# Reshaping an antibody interface on ribonuclease HI

An arginine at the end of a helix, offering both a positive charge and a long aliphatic stem, marks this site on ribonuclease HI from an unclassified Mycobacterium. The binder is an antibody Fv. Every structure here is computed, and every outcome comes from comparing predicted interfaces, not from measurement.

Target sequence: MTDVVVIHTDGGCRPNPGPGGWGAVLRMRQHVREMCGGEAGSTSNNRMELTAPIMALEALTRPVSVHLYTDSTYVRNGITQWVAGWERNGWLTAAKQPVKNVDLWQRLQIACARHQVEWFWVKG

Starting antibody: VH: EVQLVESGGGLVQPGGSLRLSCAASGFTVRTRVMHWVRQAPGKGLEWVASIILLAGDTSYADSVKGRFTISADTSKNTAYLQMNSLRAEDTAVYYCARLLLGLLRFYNGLDYWGQGTLVTVSS VL: DIQMTQSPSSLSASVGDRVTITCRASQSINSRLAWYQQKPGKAPKLLIYSADTLQSGVPSRFSGSRSGTDFTLTISSLQPEDFATYYCQQSLKGIGPWTFGQGTKVEIK

Computed backbone of the complex, before any changes:
């Protein structure tokens, strides 16, 4: 049986856009690590919701299996519906404008590539 | 359009060194995982090395560990393979390739390959 | 190291035949397996990733399947352009070490 790191994430801004924060709880067996951060400048809910899983995955020092929980509809829709198409069309919207948060989406792709990540969607 | 162009192959004596280049266009190497794969004449494919530039992570096949170094230069959008202490068994066509990235499924195939560059190690 | 044992090493078939190539992993690799086609003098071309997912632009006559550590590439109706060598490749760890099967040469009668 291979150990799995369980990660729960959260993020948001108030107001949106505005100052924001993110948090993550990483759990493997009885070991727990809490992480958090903030952005004093202007950011968005979506950016914080992406930042949380990125920061948690990047904190893992070796390749591991991960069960990653998020309540973000934005993250869910990107992962399940949008990113594959954006990769094919060069990260453009239907209106041929640059996709928002490409920097964080690409950073998330790399963070996931290092590990074995399985996503779990939870109600907020 | 995505392209990968290898260069730097040639004839070298055993114990010698070569540096291979993989110039990328149509995407940025900084945000991808790049691989080197080789194929000896008349033989199958052998994975050699990989790099995640953003994470600073590299991985090597046991057959080249300690002799080969993979690297990249983001300003030139180019990946490199430094090959030292070359042996006859390193004779091969060397391909660079890009990892197909995914978030929901593990899209773990090499979706674009260069044309390859031949390295011949003989005395 | 994870060994990928590919069979057969070569085969001959006629246009229209159903062709099956198998690949066995020495340990569990989940569905982290890709199939490649390589024609003489050319770089490999990705056909299948994640064991069963067809790469964009690849004809639907190609398919992949998994049963435990056994993986199968099927060409439902062999075409003249399918003359090539086929390789499986495991990618259990995200950046390596990766391994390829030894290849299967498909010859058209």
């Amino acid at each position: 049986m291979t150990d799995v790191v369980v990660i729960h994430t959260d993020g948001g801004c108030r107001p949106n856009p505005g100052p924001g924060g993110w948090g993550a709880v990483l759990r493997m067996r009885q070991h727990v690590r809490e992480m958090c951060g903030g952005e004093a400048g202007s950011t968005s809910n979506n950016r914080m919701e992406l930042t949380a899983p990125i920061m948690a995955l990047e904190a893992l020092t070796r390749p591991v299996s991960v069960h990653l929980y998020t309540d973000s509809t934005y993250v869910r829709n990107g992962i399940t519906q949008w990113v594959a198409g954006w990769e094919r069309n060069g990260w453009l919207t239907a209106a041929k404008q640059p996709v928002k948060n490409v920097d964080l989406w690409q950073r998330l792709q790399i963070a996931c590539a290092r590990h074995q990540v399985e996503w779990f969607w939870v109600k907020g | 359009e995505v392209q990968l162009v290898e260069s730097g192959g040639g004839l070298v004596q055993p114990g010698g060194s070569l540096r291979l280049s993989c110039a990328a266009s149509g995407f940025t190497v900084r945000t991808r995982v790049m691989h080197w794969v080789r194929q000896a004449p008349g033989k199958g494919l052998e994975w050699v090395a990989s790099i995640i530039l953003l994470a600073g992570d590299t991985s090597y096949a046991d057959s080249v560990k300690g002799r080969f170094t993979i690297s990249a230069d983001t300003s030139k959008n180019t990946a490199y393979l430094q090959m030292n202490s070359l042996r006859a068994e390193d004779t091969a066509v060397y391909y660079c390739a890009r990892l197909l990235l995914g978030l929901l499924r593990f899209y773990n195939g090499l979706d674009y390959w260069g044309q390859g560059t031949l390295v011949t190690v003989s005395s | 190291d994870i060994q990928m044992t590919q069979s057969p090493s070569s085969l001959s078939a006629s246009v229209g035949d159903r062709v099956t190539i198998t690949c066995r992993a020495s340990q569990s690799i989940n569905s982290r397996l890709a199939w490649y086609q390589q024609k003489p003098g050319k770089a490999p071309k990705l056909l299948i990733y994640s064991a069963d997912t067809l790469q964009s632009g690849v004809p639907s006559r190609f398919s992949g399947s998994r049963s435990g550590t056994d993986f199968t590439l099927t060409i439902s109706s062999l075409q003249p352009e399918d003359f090539a060598t086929y390789y499986c490749q495991q990618s259990l760890k995200g950046i390596g070490p990766w391994t390829f099967g030894q290849g299967t040469k498909v010859e058209i009668k």

Numbering runs sequentially along each chain. Antibody residues are marked heavy or light, and all others belong to the target. Each candidate is built on the working design, the best so far, and compared with it.

## Candidate 1

Engineered into the starting antibody, heavy L103I/L104S is predicted to loosen binding. In CDR-H3, heavy Leu103 nestles among Ile79, Val83, Trp105, Leu108, Gln109 and Cys112, while heavy Leu104 covers Ile79 and Thr80. The candidate has no reliable pose. Isoleucine's early branch may fit poorly, and serine gives up nonpolar surface.

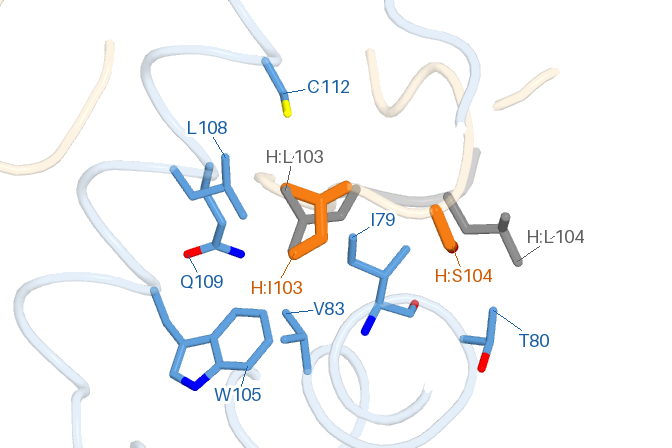
Heavy L103I/L104S near Ile79, Val83 and Trp105, with old side chains gray, new ones orange and target residues blue. Dashes in these pictures mark polar contacts in a single prediction; a bond that most other predictions lack is treated as absent in the text.

## Candidate 2

The model suggests that heavy T31R/L54Y lowers affinity. Heavy Thr31 in CDR-H1 grazes Gln106 and Ile110, and heavy Leu54 in CDR-H2 grazes Ile110. Both replacements are bulkier and may crowd this helix, but the candidate is not placed reliably enough to tell.

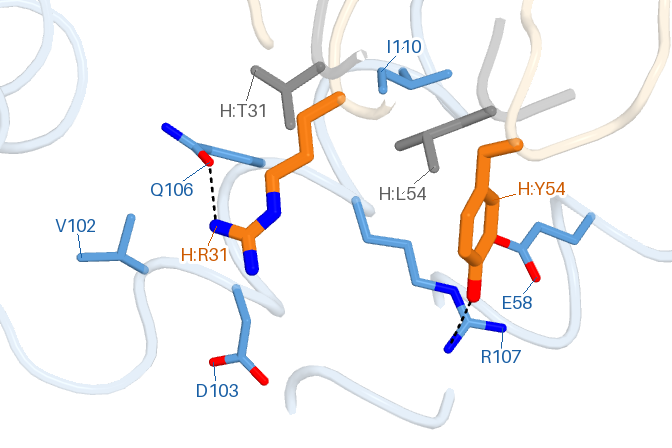
Heavy T31R/L54Y near Gln106, Arg107 and Ile110.

## Candidate 3

With heavy L104F and light R32S, the predicted interaction loses strength. Phenylalanine puts a rigid ring where heavy Leu104 meets Ile79 and Thr80, and serine shortens a CDR-L1 side chain that brushes His115 and Gln116. No dependable pose emerges, so the cause remains open.

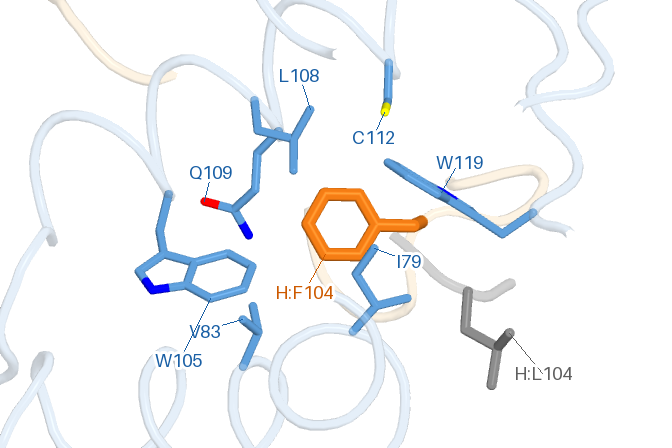
Heavy L104F, laid onto the earlier design's pose, near Ile79, Val83 and Trp105.

## Candidate 4

Introducing heavy F106P and light K93N tightens predicted binding. Heavy Phe106 rests on Gln116 and Val117, whereas proline only skims Val117. In CDR-L3, light Lys93 has no lasting contact, but asparagine settles against Pro63. Light Gly94 gains a backbone-to-backbone hydrogen bond with Ala113, while heavy Ile52 loses its packing on Arg114.

Removing the ring may let CDR-L3 approach more closely, though neither swap is tested alone. Both enter the working design.

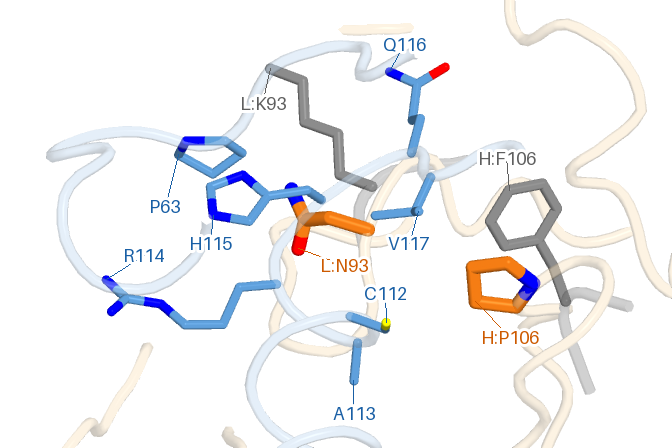
Heavy F106P and light K93N near Pro63, Ala113, Gln116 and Val117.

## Candidate 5

The model suggests that heavy T31V/A55L with light N30K raises affinity. Heavy Ala55 scarcely reaches Ile110, but leucine spans Glu58, Ile110 and Arg114. Heavy Val31 packs against Gln106 as threonine does, and light Lys30 trades a hydrogen bond to Gln116 for glancing contact with Ser65 and Gln116.

The added packing is the likeliest source of the gain, since even charged residues have nonpolar stems that leucine can cover. All three swaps are carried forward.

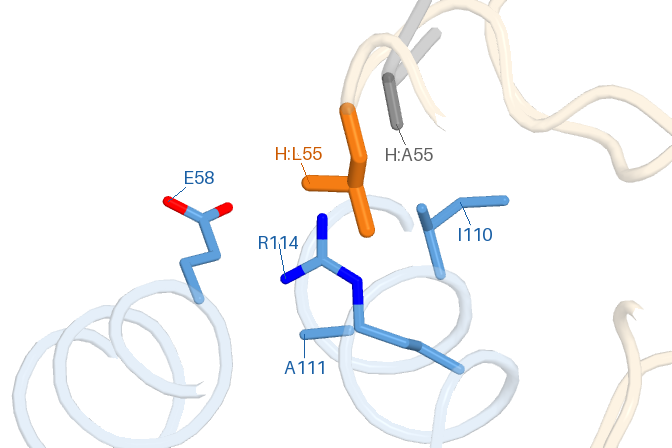
Heavy A55L near Glu58, Ile110 and Arg114.

## Candidate 6

With heavy I52W and light R32Y/G94L, the predicted interaction weakens greatly, and no reliable pose remains. In the working design, heavy Ile52 lies against Ile110 and Arg114, light Arg32 against Gln116, and light Gly94 bonds to the Ala113 backbone. Tryptophan and leucine add considerable bulk at close contacts, so crowding is plausible.

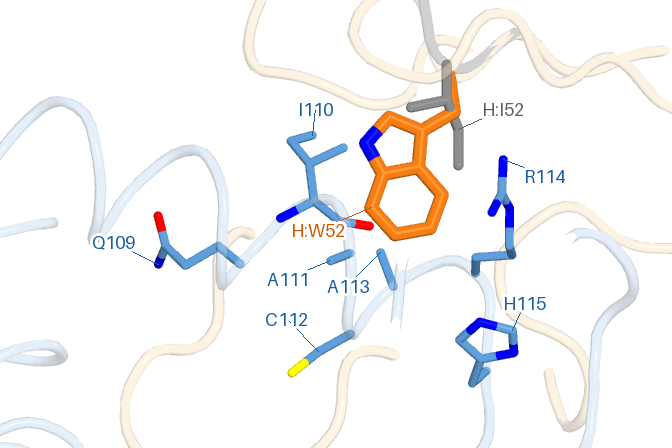
Heavy I52W, laid onto the earlier design's pose, near Ile110, Ala113 and Arg114.

## Candidate 7

Engineered into the working design, heavy L101N and light R32T sharply loosen predicted binding. Heavy Asn101 keeps leucine's packing on Gln109 and adds a hydrogen bond, and light Thr32 still meets Gln116. Light Leu92 exchanges packing on Gln116 for a backbone hydrogen bond.

However, heavy Leu104 leaves Thr80, and light Gly94 loses its bond to Ala113. New hydrogen bonds may not repay these losses, since polar groups must shed water to form them.

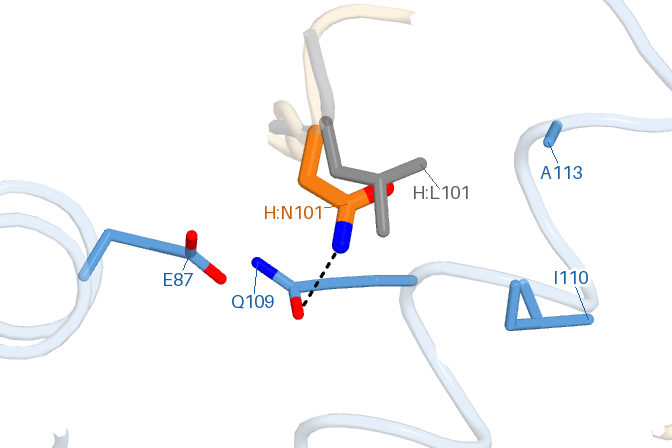
Heavy L101N near Gln109, Ile110 and Ala113.

## Candidate 8

The model suggests that heavy V31I/L101P lowers affinity. Heavy Ile31 keeps the contact with Gln106, but heavy Pro101 meets Glu87 instead of Gln109. Light Leu92 stops packing on Gln116, and the bond from light Gly94 to Ala113 disappears. Proline restricts the backbone and may reshape CDR-H3 enough to shift the light chain.

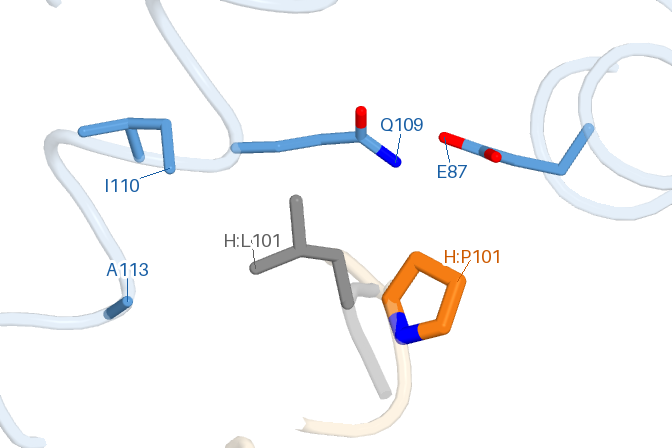
Heavy L101P near Glu87 and Gln109.

## Candidate 9

With heavy L55V and light N93G/G94P, the predicted interaction loses much of its strength. The shorter heavy Val55 keeps Arg114 but gives up Glu58 and Ile110, and light Gly93 loses Pro63. Light Pro94 packs on Pro63 and Arg114, but the bond to Ala113 is gone; proline has no backbone NH to donate. Light Leu92 again trades packing on Gln116 for a hydrogen bond. Losses in both chains probably contribute.

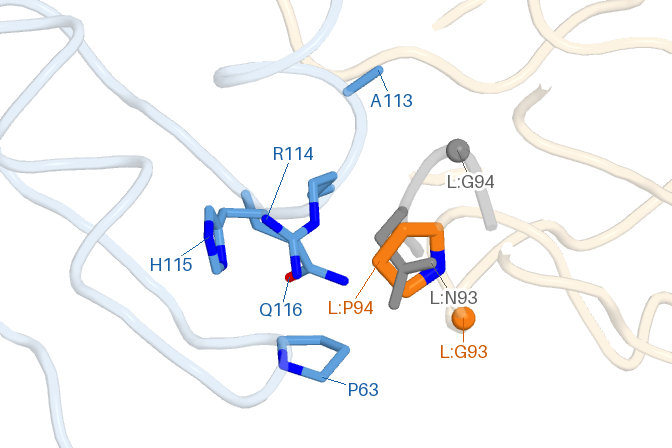
Light N93G/G94P near Pro63, Ala113 and Arg114.

## Candidate 10

Introducing heavy L101N and light L92Y is predicted to loosen binding greatly. Heavy Asn101 again packs on Gln109 and hydrogen-bonds to it. Light Tyr92 keeps leucine's packing on Gln116 and adds a backbone hydrogen bond, yet light Gly94 loses Ala113. That loss accompanies all three replacements of heavy Leu101, suggesting that this leucine helps seat both chains.

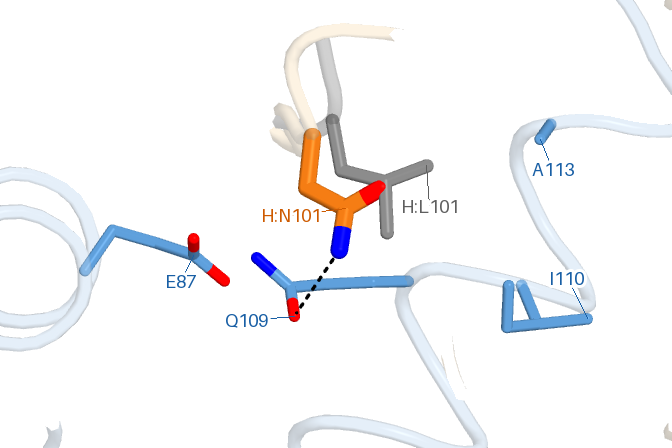
Heavy L101N near Glu87, Gln109 and Ala113.

## Candidate 11

The model suggests that heavy L54R/L99P with light G94I leaves affinity far lower. Heavy Leu54 now lies on Arg107 and Ile110. Arginine forms a salt bridge with Glu58 and still packs on Arg107, but leaves Ile110 and brings like charges together. Heavy Pro99 loses a faint contact with Ala113, and light Ile94 packs on Ala113 without glycine's hydrogen bond.

Heavy Leu101 gains Ile110 and a backbone bond to Gln109, and light Arg32 bonds to Gln116 as light Leu92 stops packing there. Repulsion and the lost bond to Ala113 may outweigh these gains.

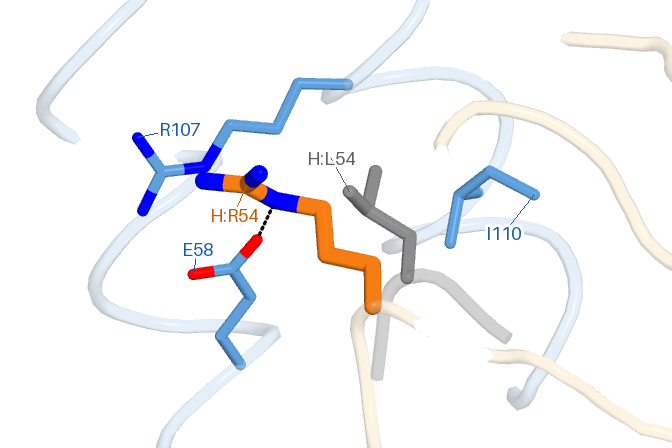
Heavy L54R near Glu58, Arg107 and Ile110.

## Candidate 12

With heavy L54K/L55K and light I95E, the predicted interaction becomes far weaker and has no trustworthy pose. The two leucines cover Ile110 between Arg107 and Arg114, where lysines would plausibly be repelled despite nearby Glu58. Glutamate also adds charge where light Ile95 brushes Pro63 and Ala113.

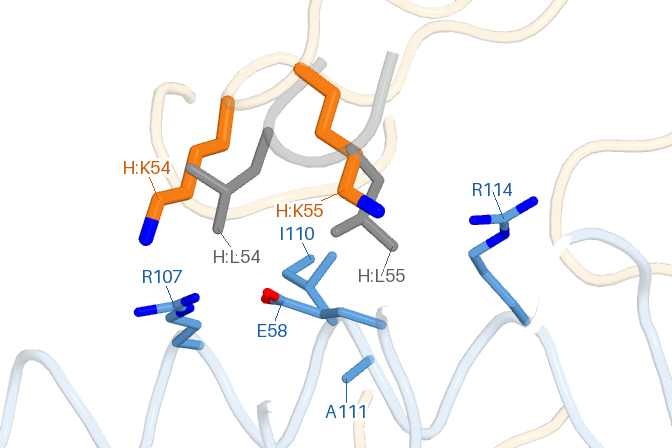
Heavy L54K/L55K near Glu58, Arg107, Ile110 and Arg114.

## Candidate 13

Engineered into the working design, heavy D57S and light N93A loosen predicted binding. In CDR-H2, serine reduces the salt bridge between heavy Asp57 and Arg114 to a hydrogen bond. Light Ala93 loses Pro63, and light Gly94 loses its bond to Ala113. Either swap could be responsible.

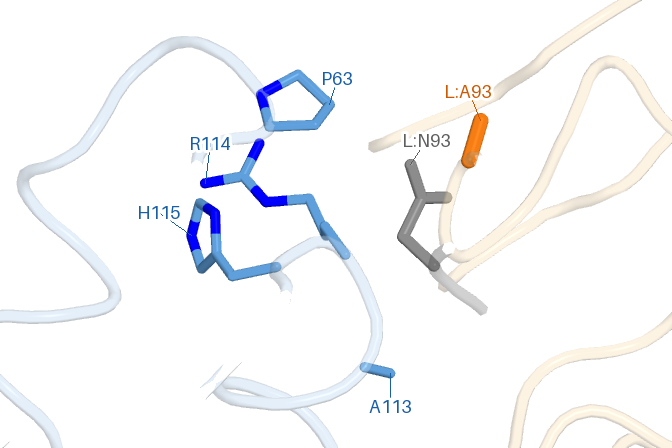
Light N93A near Pro63, Ala113 and Arg114.

## Candidate 14

The model suggests that light I29D/L92Y raises affinity. Light residue 29, in CDR-L1, makes no lasting target contact before or after, so the contacts cannot explain its part. Light Tyr92 replaces leucine's packing on Gln116 with a backbone hydrogen bond, and light Gly94 keeps its bond to Ala113.

The same tyrosine appears in candidate 10, which points to heavy L101N as the likelier liability there. Both swaps join the working design.

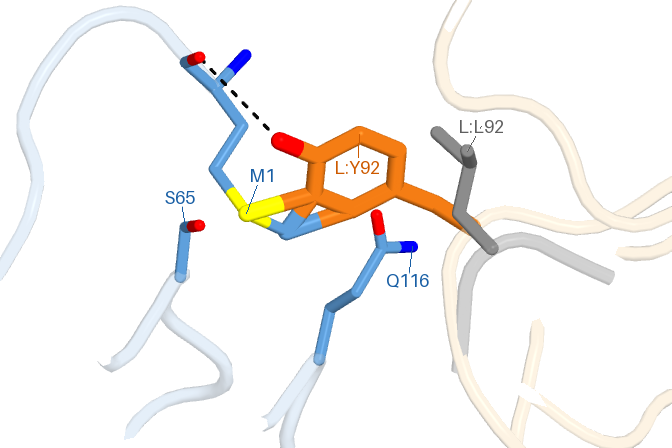
Light L92Y near Ser65 and Gln116.

## Candidate 15

With heavy D57E/Y107F/N108G, the predicted interaction keeps about the same strength. Heavy Glu57 preserves the salt bridge with Arg114 and adds packing, suggesting that either acid can serve. In CDR-H3, heavy Phe107 reaches Ala113 where tyrosine has no lasting contact, and heavy residue 108 stays clear of the target. Light Asn93 shifts from His115 to Pro63. The working design is unchanged.

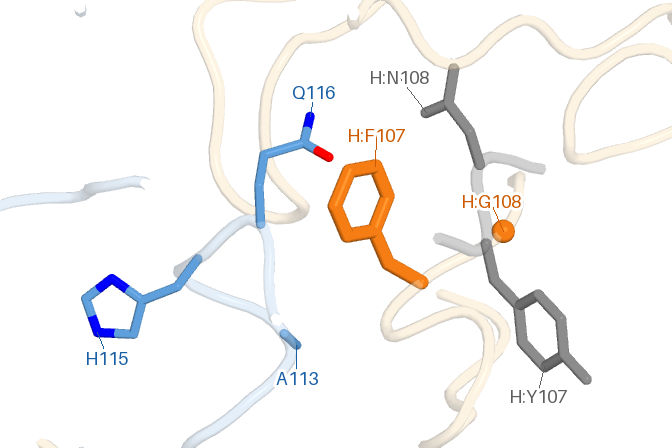
Heavy Y107F/N108G near Ala113, His115 and Gln116.

## What the target favors

The best design is candidate 14, carrying heavy T31V/A55L/F106P and light I29D/N30K/L92Y/K93N. It has a confidently modelled interface and is predicted to bind far better than the starting antibody.

Final antibody: VH: EVQLVESGGGLVQPGGSLRLSCAASGFTVRVRVMHWVRQAPGKGLEWVASIILLLGDTSYADSVKGRFTISADTSKNTAYLQMNSLRAEDTAVYYCARLLLGLLRPYNGLDYWGQGTLVTVSS VL: DIQMTQSPSSLSASVGDRVTITCRASQSDKSRLAWYQQKPGKAPKLLIYSADTLQSGVPSRFSGSRSGTDFTLTISSLQPEDFATYYCQQSYNGIGPWTFGQGTKVEIK

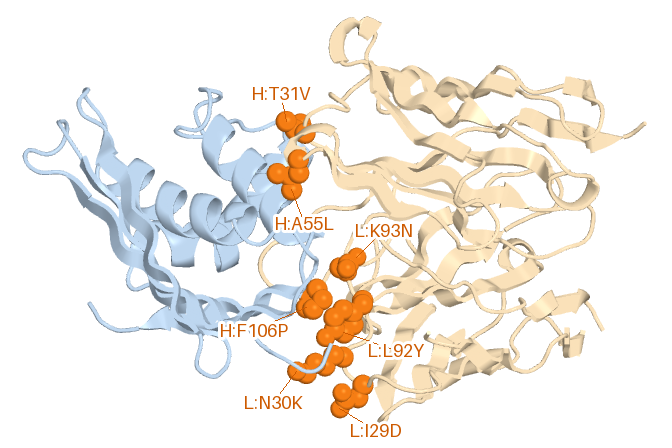
The final complex, with the target pale blue, the antibody pale orange and side chains that differ from the start as orange spheres.

Because the swaps come in groups, preferences at single positions remain inferences. The predictions favor leucines at heavy 103 and 104 for the largely nonpolar patch around Ile79, Val83 and Trp105, and at heavy 101 against Gln109. Around Ile110, they favor the aliphatic trio of heavy Ile52, Leu54 and Leu55. Opposite charges complete the heavy chain's contribution, with heavy Arg32 facing Glu87 and an acid at heavy 57 facing Arg114.

For the light chain, the predictions favor hydrogen bonds involving the backbone: light Gly94 to Ala113, light Arg32 to His115, and light Lys30 and Tyr92 to Gln116. They argue against positive charge beside Arg107 and Arg114, large aromatics at heavy 52 or 54, asparagine or proline at heavy 101, and any swap that disturbs light Gly94 and its bond to Ala113.